Engineer: The target is a bacterial DUF4406 domain-containing protein: MAKVIYVAGKFRAKTAYGIHLNVLKAEAKALELWRDGWVVICPHLNTANFQGELPDEVWLEGTMEMLRRCDAIYMTEGYEQSEGSMAELEEAKRLGLEIIFE

The starting minibinder is: LLAELEAMVAGGNERQLRVFARFLNELGARLERERGGRQVDPDAPDDAFPEDASPEEALSFARDVLRRVMRLSSPEEQERFAAALRRRIEAAR

This is the structural model for those sequences.
């Protein structure tokens, strides 16, 4: 049975270019995980272009719900700098998900 | 703004495309800070757009950020942004 992995990593940056780079990094990792046989949920590729359309809580709560339905979480390099990624790591630990660090 | 990007791509003007990308980096950060939720982190390390970026990198970035700029701004604002861009391009000649 295929396992589902959630890609976690920083998204926020000081500049629009920095945000763009964070999304590209997550995208590249998501493709690698697909190639490795995972089913991949990558929130950077799901909600990034919707920011501002609804309150931030909608995206934060929604992506946390996505995580809860996964079998594993993949922590991308630099995740320590992201409050959202750290919260996701704590939730993954609470749920007993498989945790993989880059 | 889109028309300017399309003209730069069609004309193969790599220098103007990099000027456009830098303009969008500044504008995009401002609009996201003001209107895009908490996407901009003012305390994060500066990831400045490289001055010698490849045309492919500049185009990829420009397309991505322009989508958000247009979503976060009105047509009237977009006309003013286009005028500002044209001035920036003229100044860079």

Analyst: All structures and outcomes here are model predictions, untested by experiment.

Engineer: The first design changes the binder by Q39Y/D41A. What do those residues do, and what happens?

Analyst: Both sit in a loop and hydrogen-bond, backbone to backbone, with target Ala13. Gln39 also lies against target Phe11 and Gln51, while Asp41 forms a salt bridge with target Arg12. The pair is disfavored by the calculation, and no reliable pose emerges. Losing the salt bridge may matter, but the changes can't be separated.

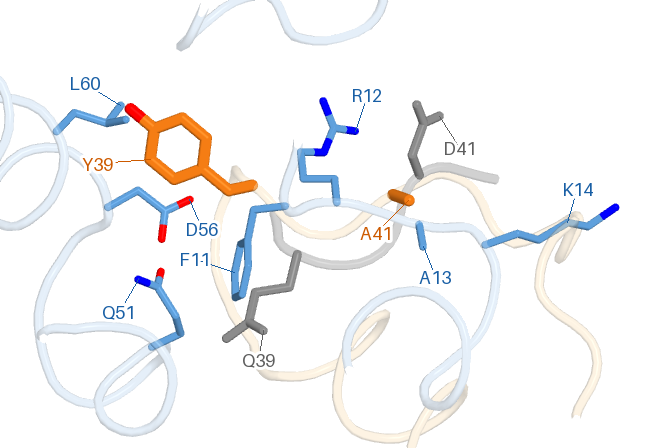
Q39Y/D41A overlaid on the parent's pose near target Phe11, Arg12 and Ala13, with old side chains gray, new ones orange and target residues blue. Only one of the repeated predictions is pictured each time, with dashes for its possible hydrogen bonds; the text counts only contacts that most of the models share.

Engineer: What about A44T, in the same loop?

Analyst: Binder Ala44 rests on target Ala13 and Lys14. The calculation disfavors threonine here, so the parent sequence stays. The placement is too uncertain to suggest why.

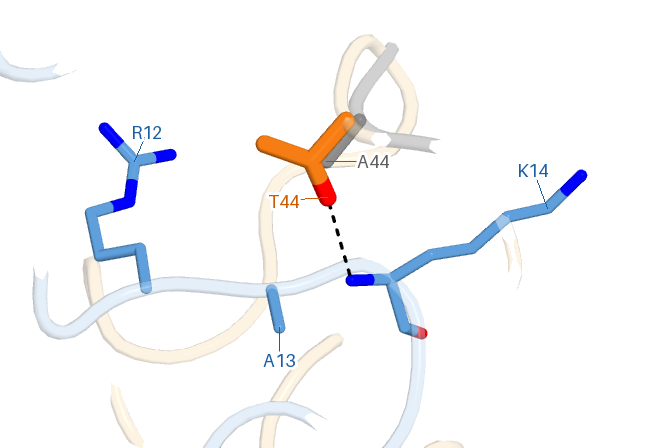
A44T beside target Arg12, Ala13 and Lys14.

Engineer: And N25L/D41S?

Analyst: Binder Asn25, in helix 2, hydrogen-bonds to the backbone of target Ala16 and Tyr17, and Asp41 pairs with target Arg12. This design is strongly disfavored and has no dependable pose. Leucine's side chain cannot hydrogen-bond and serine lacks charge, so either change could be responsible.

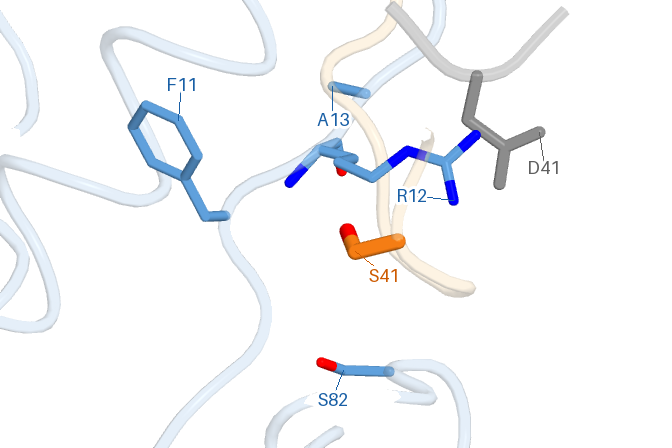
D41S overlaid on the parent's pose near target Phe11, Arg12 and Ala13.

Engineer: How does A29R/V40D fare?

Analyst: Ala29, in binder helix 2, grazes target Lys14, Thr15 and Ala16, and Val40, in the loop, leans on Lys14. The calculation strongly disfavors the pair and cannot place it convincingly. Charged groups may fit poorly where small nonpolar ones sat.

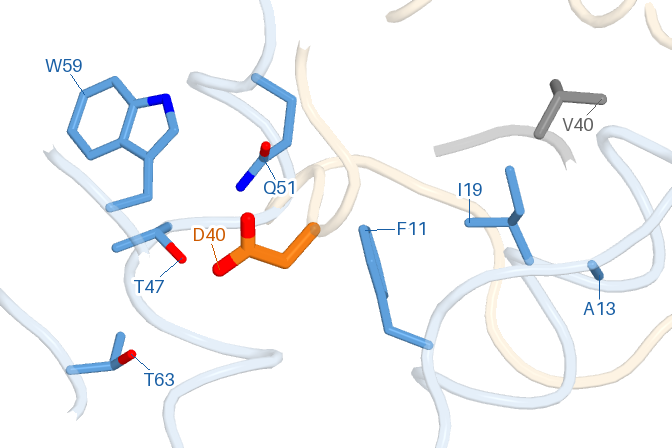
V40D overlaid on the parent's pose near target Phe11, Ala13 and Ile19.

Engineer: Suppose Val40, on target Lys14, changes alone, as V40I.

Analyst: That is favored by the calculation and becomes the parent sequence. Ile40 keeps the contact and also reaches target Thr15, probably because its extra carbon covers more surface.

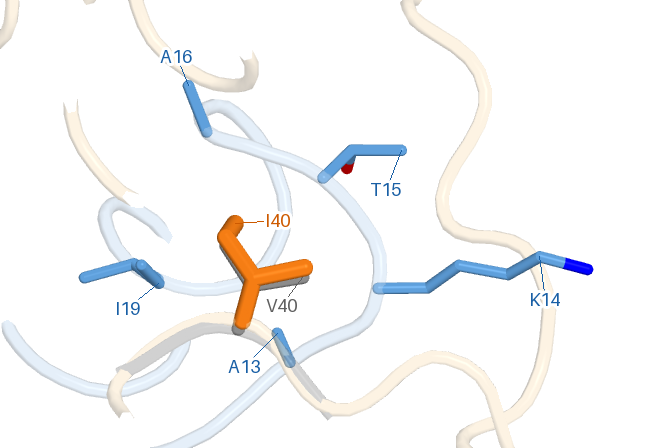
V40I with target Lys14, Thr15, Ala16 and Ile19.

Engineer: Next is Q39F/V65E.

Analyst: Binder Gln39 touches target Phe11 and Gln51, and Val65, in helix 3, meets target Ala16. The pair is favored, and both changes carry forward. Phe39 keeps its predecessor's contacts and adds target Arg12, Asp56 and Leu60, while Glu65 only brushes Ala16. Binder Ile40 shifts from target Lys14 toward Ala16. The ring's broader packing is a plausible cause, though neither change is isolated.

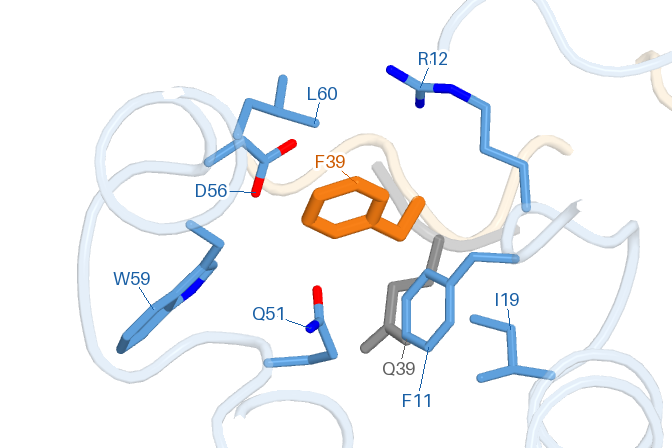
Q39F among target Phe11, Arg12, Gln51, Asp56 and Leu60.

Engineer: What comes of D41I/D46W?

Analyst: In this parent sequence, Asp41 has just its backbone bond to target Ala13, and Asp46, also in the loop, skims target Lys14. The design is heavily disfavored, with no trustworthy pose. Two bulky hydrophobic groups may disturb the loop or remove useful charge near a basic stretch of the target.

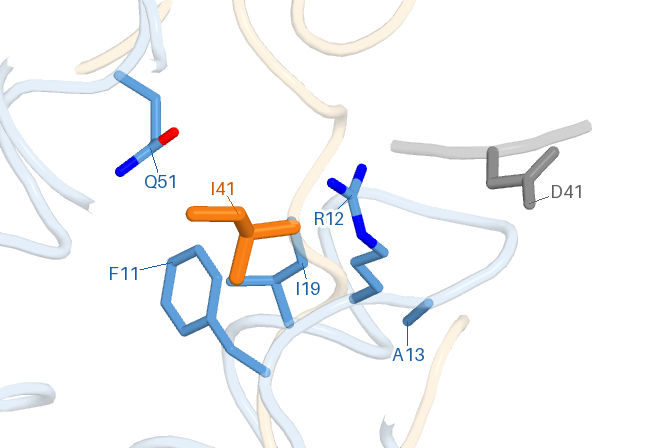
D41I overlaid on the parent's pose near target Phe11, Arg12 and Ala13.

Engineer: And D41A by itself, where that backbone bond is the only contact?

Analyst: The calculation strongly disfavors it. Ala41 still bonds to target Ala13, so its contacts don't explain the drop. The aspartate may help shape the loop or complement the charge of target Arg12.

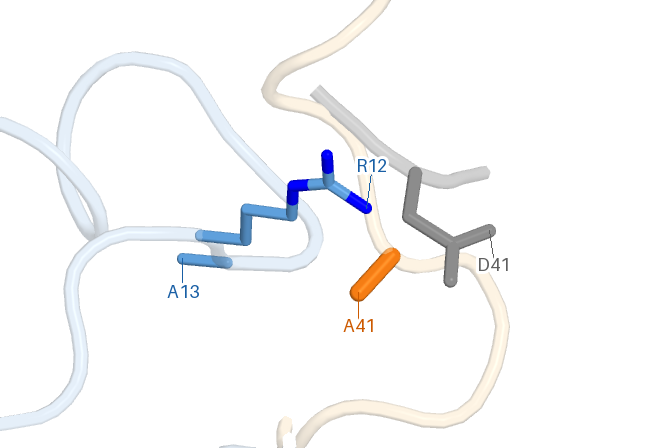
D41A beside target Arg12 and Ala13.

Engineer: What does R35G/I40F do?

Analyst: Arg35, in binder helix 2, lies against target Gly52 and hydrogen-bonds to its backbone. Ile40 covers target Thr15, Ala16 and Ile19. The design is disfavored by a wide margin. Gly35 makes no lasting contact, Phe40 moves to target Arg12 and Lys14, and binder Phe39 loses target Leu60 and its bond to Ala13. The larger ring may displace the loop, though losing the arginine could also count.

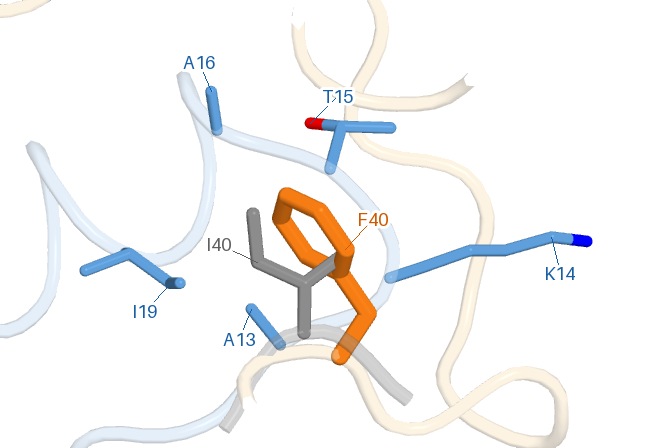
I40F with target Lys14, Thr15, Ala16 and Ile19.

Engineer: How about R38K/F39S?

Analyst: Binder Arg38 hydrogen-bonds through its backbone to target Arg12 and Asp56, and Phe39 spans target Phe11, Arg12, Gln51, Asp56 and Leu60. This pair is strongly disfavored. Lys38 preserves both bonds, but Ser39 packs only against Phe11, which suggests that the missing ring is the main cost.

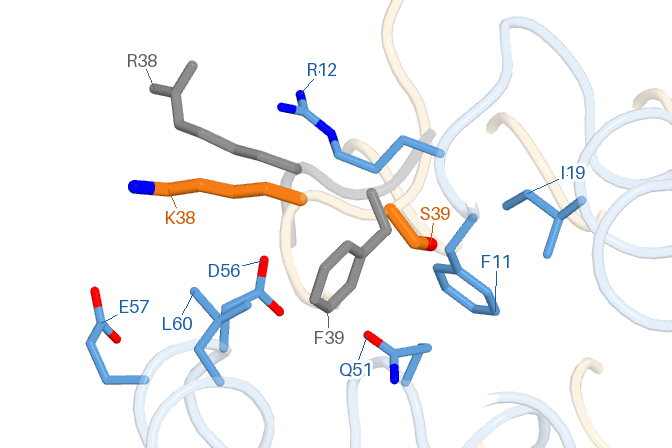
R38K/F39S near target Phe11, Arg12, Gln51, Asp56 and Leu60.

Engineer: Then E65D, one carbon shorter?

Analyst: Binder Glu65 hardly reaches target Ala16. The calculation strongly disfavors aspartate and finds no credible pose. So faint a contact doesn't explain that, but aspartate's poorer fit in helices might.

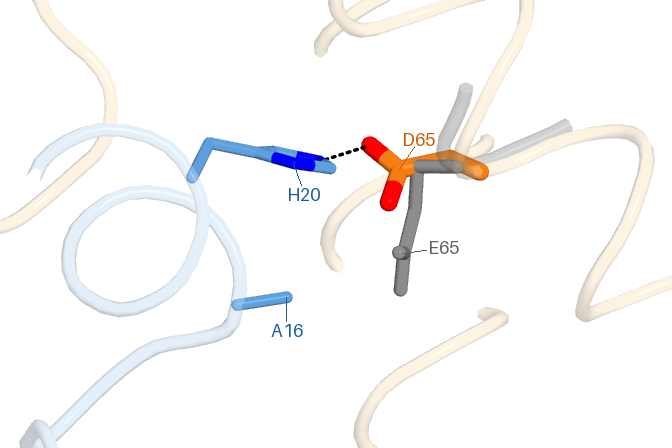
E65D near target Ala16 and His20.

Engineer: What happens with A53I?

Analyst: Ala53, in the binder's loop before helix 3, just grazes target Tyr17. The change is favored and joins the parent sequence. Ile53 packs against the tyrosine, as binder Phe49 now does, and binder Asp46 gains a hydrogen bond to the backbone of target Lys14. Fuller nonpolar cover of the ring is the likely benefit.

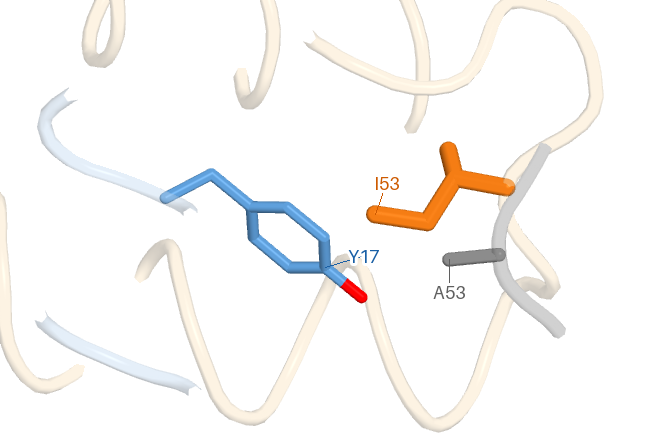
A53I beside target Tyr17.

Engineer: And N25I/R68Y?

Analyst: Binder Asn25 holds the backbone of target Ala16 and Tyr17. Arg68, in helix 3, lies along target Asn49 and Gln51, bonding to the latter's backbone. The calculation disfavors this design sharply. Ile25 has no stable contact and Tyr68 only skims Gln51, so the loss of hydrogen bonds at both sites probably contributes.

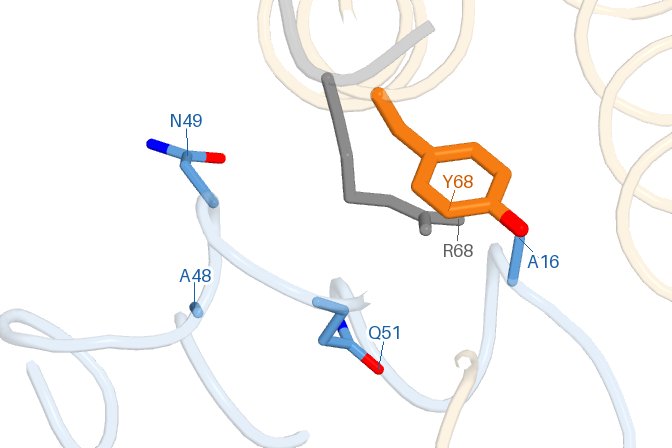
R68Y near target Ala16, Asn49 and Gln51.

Engineer: Where does D41W/R71L land?

Analyst: Binder Asp41 now rests on target Arg12 and keeps its Ala13 bond. Arg71, in helix 3, contacts target Asn49, Phe50 and Glu53 and bonds to the Asn49 backbone. The pair is strongly disfavored. Trp41 retains both contacts, but Leu71 scarcely reaches its partners, and binder Asp46 lets go of target Lys14. Either the arginine's reach or the aspartate's charge may be missed.

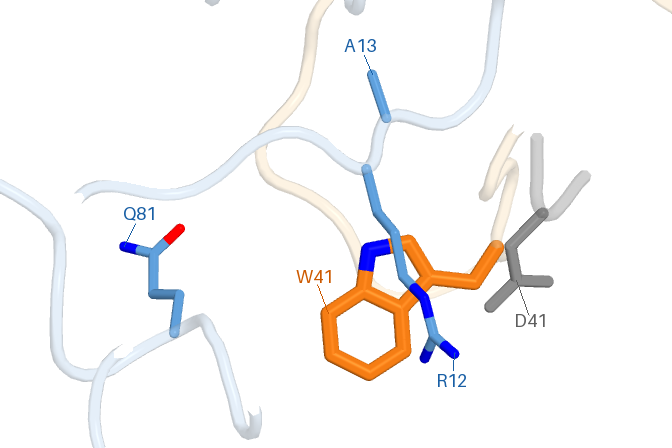
D41W beside target Arg12 and Ala13.

Engineer: What about F61L/E65Q, both in helix 3?

Analyst: Binder Phe61 sits against target Ala16, Tyr17 and His20, while Glu65 brushes Ala16. The calculation strongly disfavors the pair, leaving the pose unresolved. Leucine may fill that aromatic patch poorly, although the lost charge could matter too.

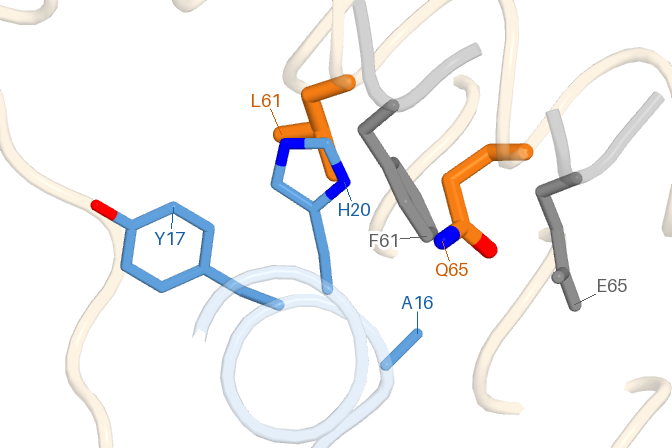
F61L/E65Q near target Ala16, Tyr17 and His20.

Engineer: And R35S/D41W?

Analyst: Binder Arg35 bonds to target Gly52, and Asp41 meets target Arg12 and Ala13. This too is heavily disfavored, with no reliable placement. Serine is probably too short to replace the arginine, and the acidic group at binder position 41 is gone as well.

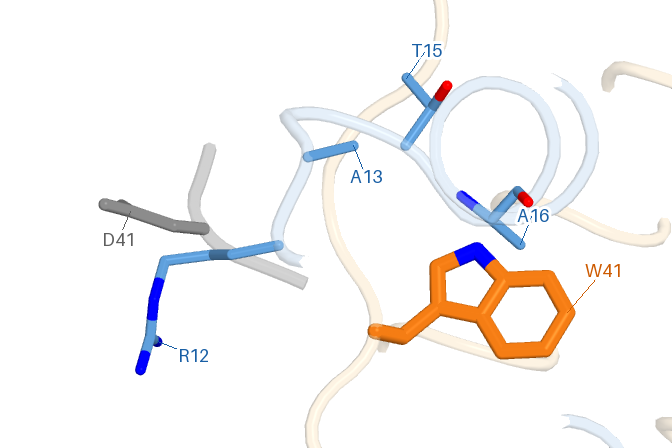
D41W overlaid on the parent's pose near target Arg12, Ala13 and Thr15.

Engineer: How does A44T do on the current parent sequence?

Analyst: Here binder Ala44 touches only target Lys14. The calculation favors the change, and it is kept. Thr44 contacts both target Ala13 and Lys14, and binder Asp46 gains a salt bridge to target Lys10. Since the same change was disfavored earlier, the intervening changes may have positioned the loop to accommodate it.

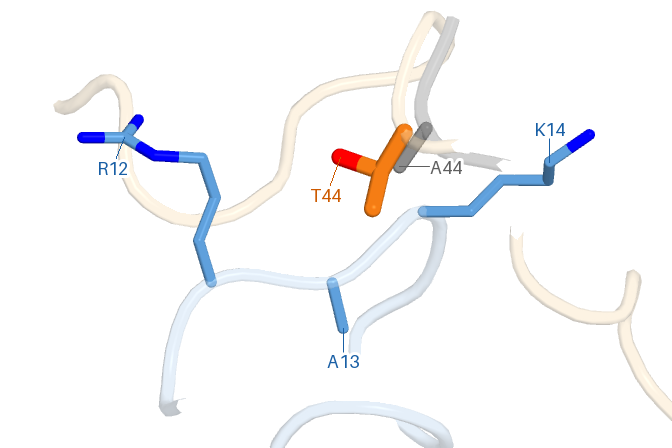
A44T with target Arg12, Ala13 and Lys14.

Engineer: And L72Y/S73G?

Analyst: Leu72, ending binder helix 3, rests on target Gly52 and Glu53, while Ser73 has no lasting contact. The design is disfavored. Tyr72 only grazes Glu53, Gly73 stays clear, and binder Arg68 and Arg71 lose their bonds to the target backbone. The bulkier ring or the flexible glycine may unsettle the helix end.

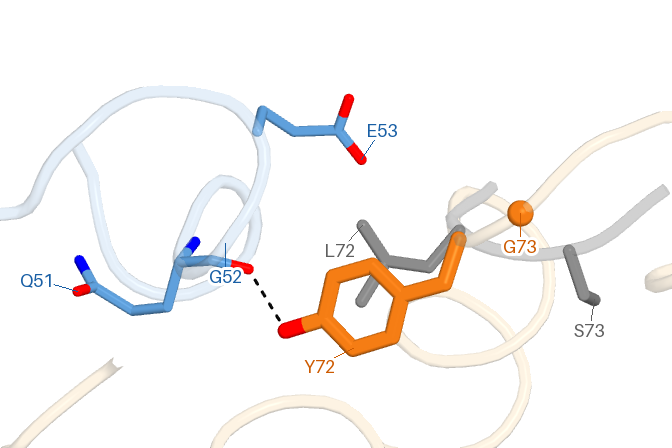
L72Y/S73G near target Gln51, Gly52 and Glu53.

Engineer: Which design is best overall?

Analyst: The one carrying Q39F/V40I/A44T/A53I/V65E. The calculation strongly favors it over the start and predicts its interface confidently: LLAELEAMVAGGNERQLRVFARFLNELGARLERERGGRFIDPDTPDDAFPEDISPEEALSFARDELRRVMRLSSPEEQERFAAALRRRIEAAR

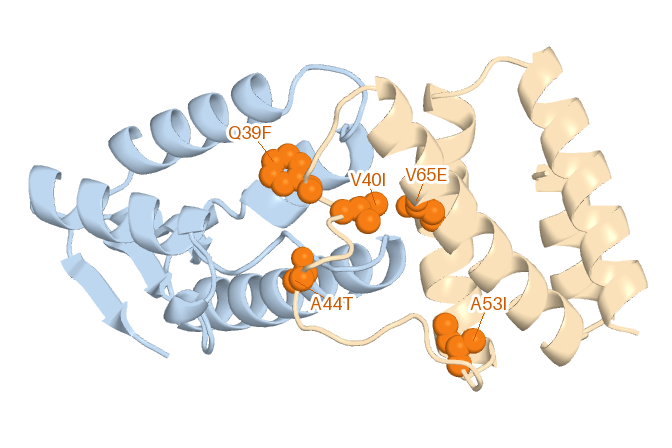
The final complex, with the target pale blue, the binder pale orange and side chains that differ from the start as orange spheres.

Engineer: So what does this target want from a binder?

Analyst: The predictions favor a loop whose backbone bonds to target Ala13, with well-sized side chains around it. That means binder Phe39 against target Phe11 and Leu60, Ile40 over target Thr15, Ala16 and Ile19, and, in that setting, Thr44. Binder Asp41 and Asp46 suit the target's basic Lys10 to Lys14 stretch. Target Tyr17 is best covered by nonpolar groups, here binder Phe49, Pro50, Ile53 and Phe61.

The favored designs also keep binder Asn25 bonded to the backbone of target Ala16 and Tyr17, with binder Arg35, Arg68, Arg71 and Leu72 along target Asn49 to Glu53. The evidence for those comes from paired changes, so their individual roles are less certain. The clearest changes to avoid are removing binder Asp41 and shortening Glu65 to aspartate, each strongly disfavored alone despite little direct contact.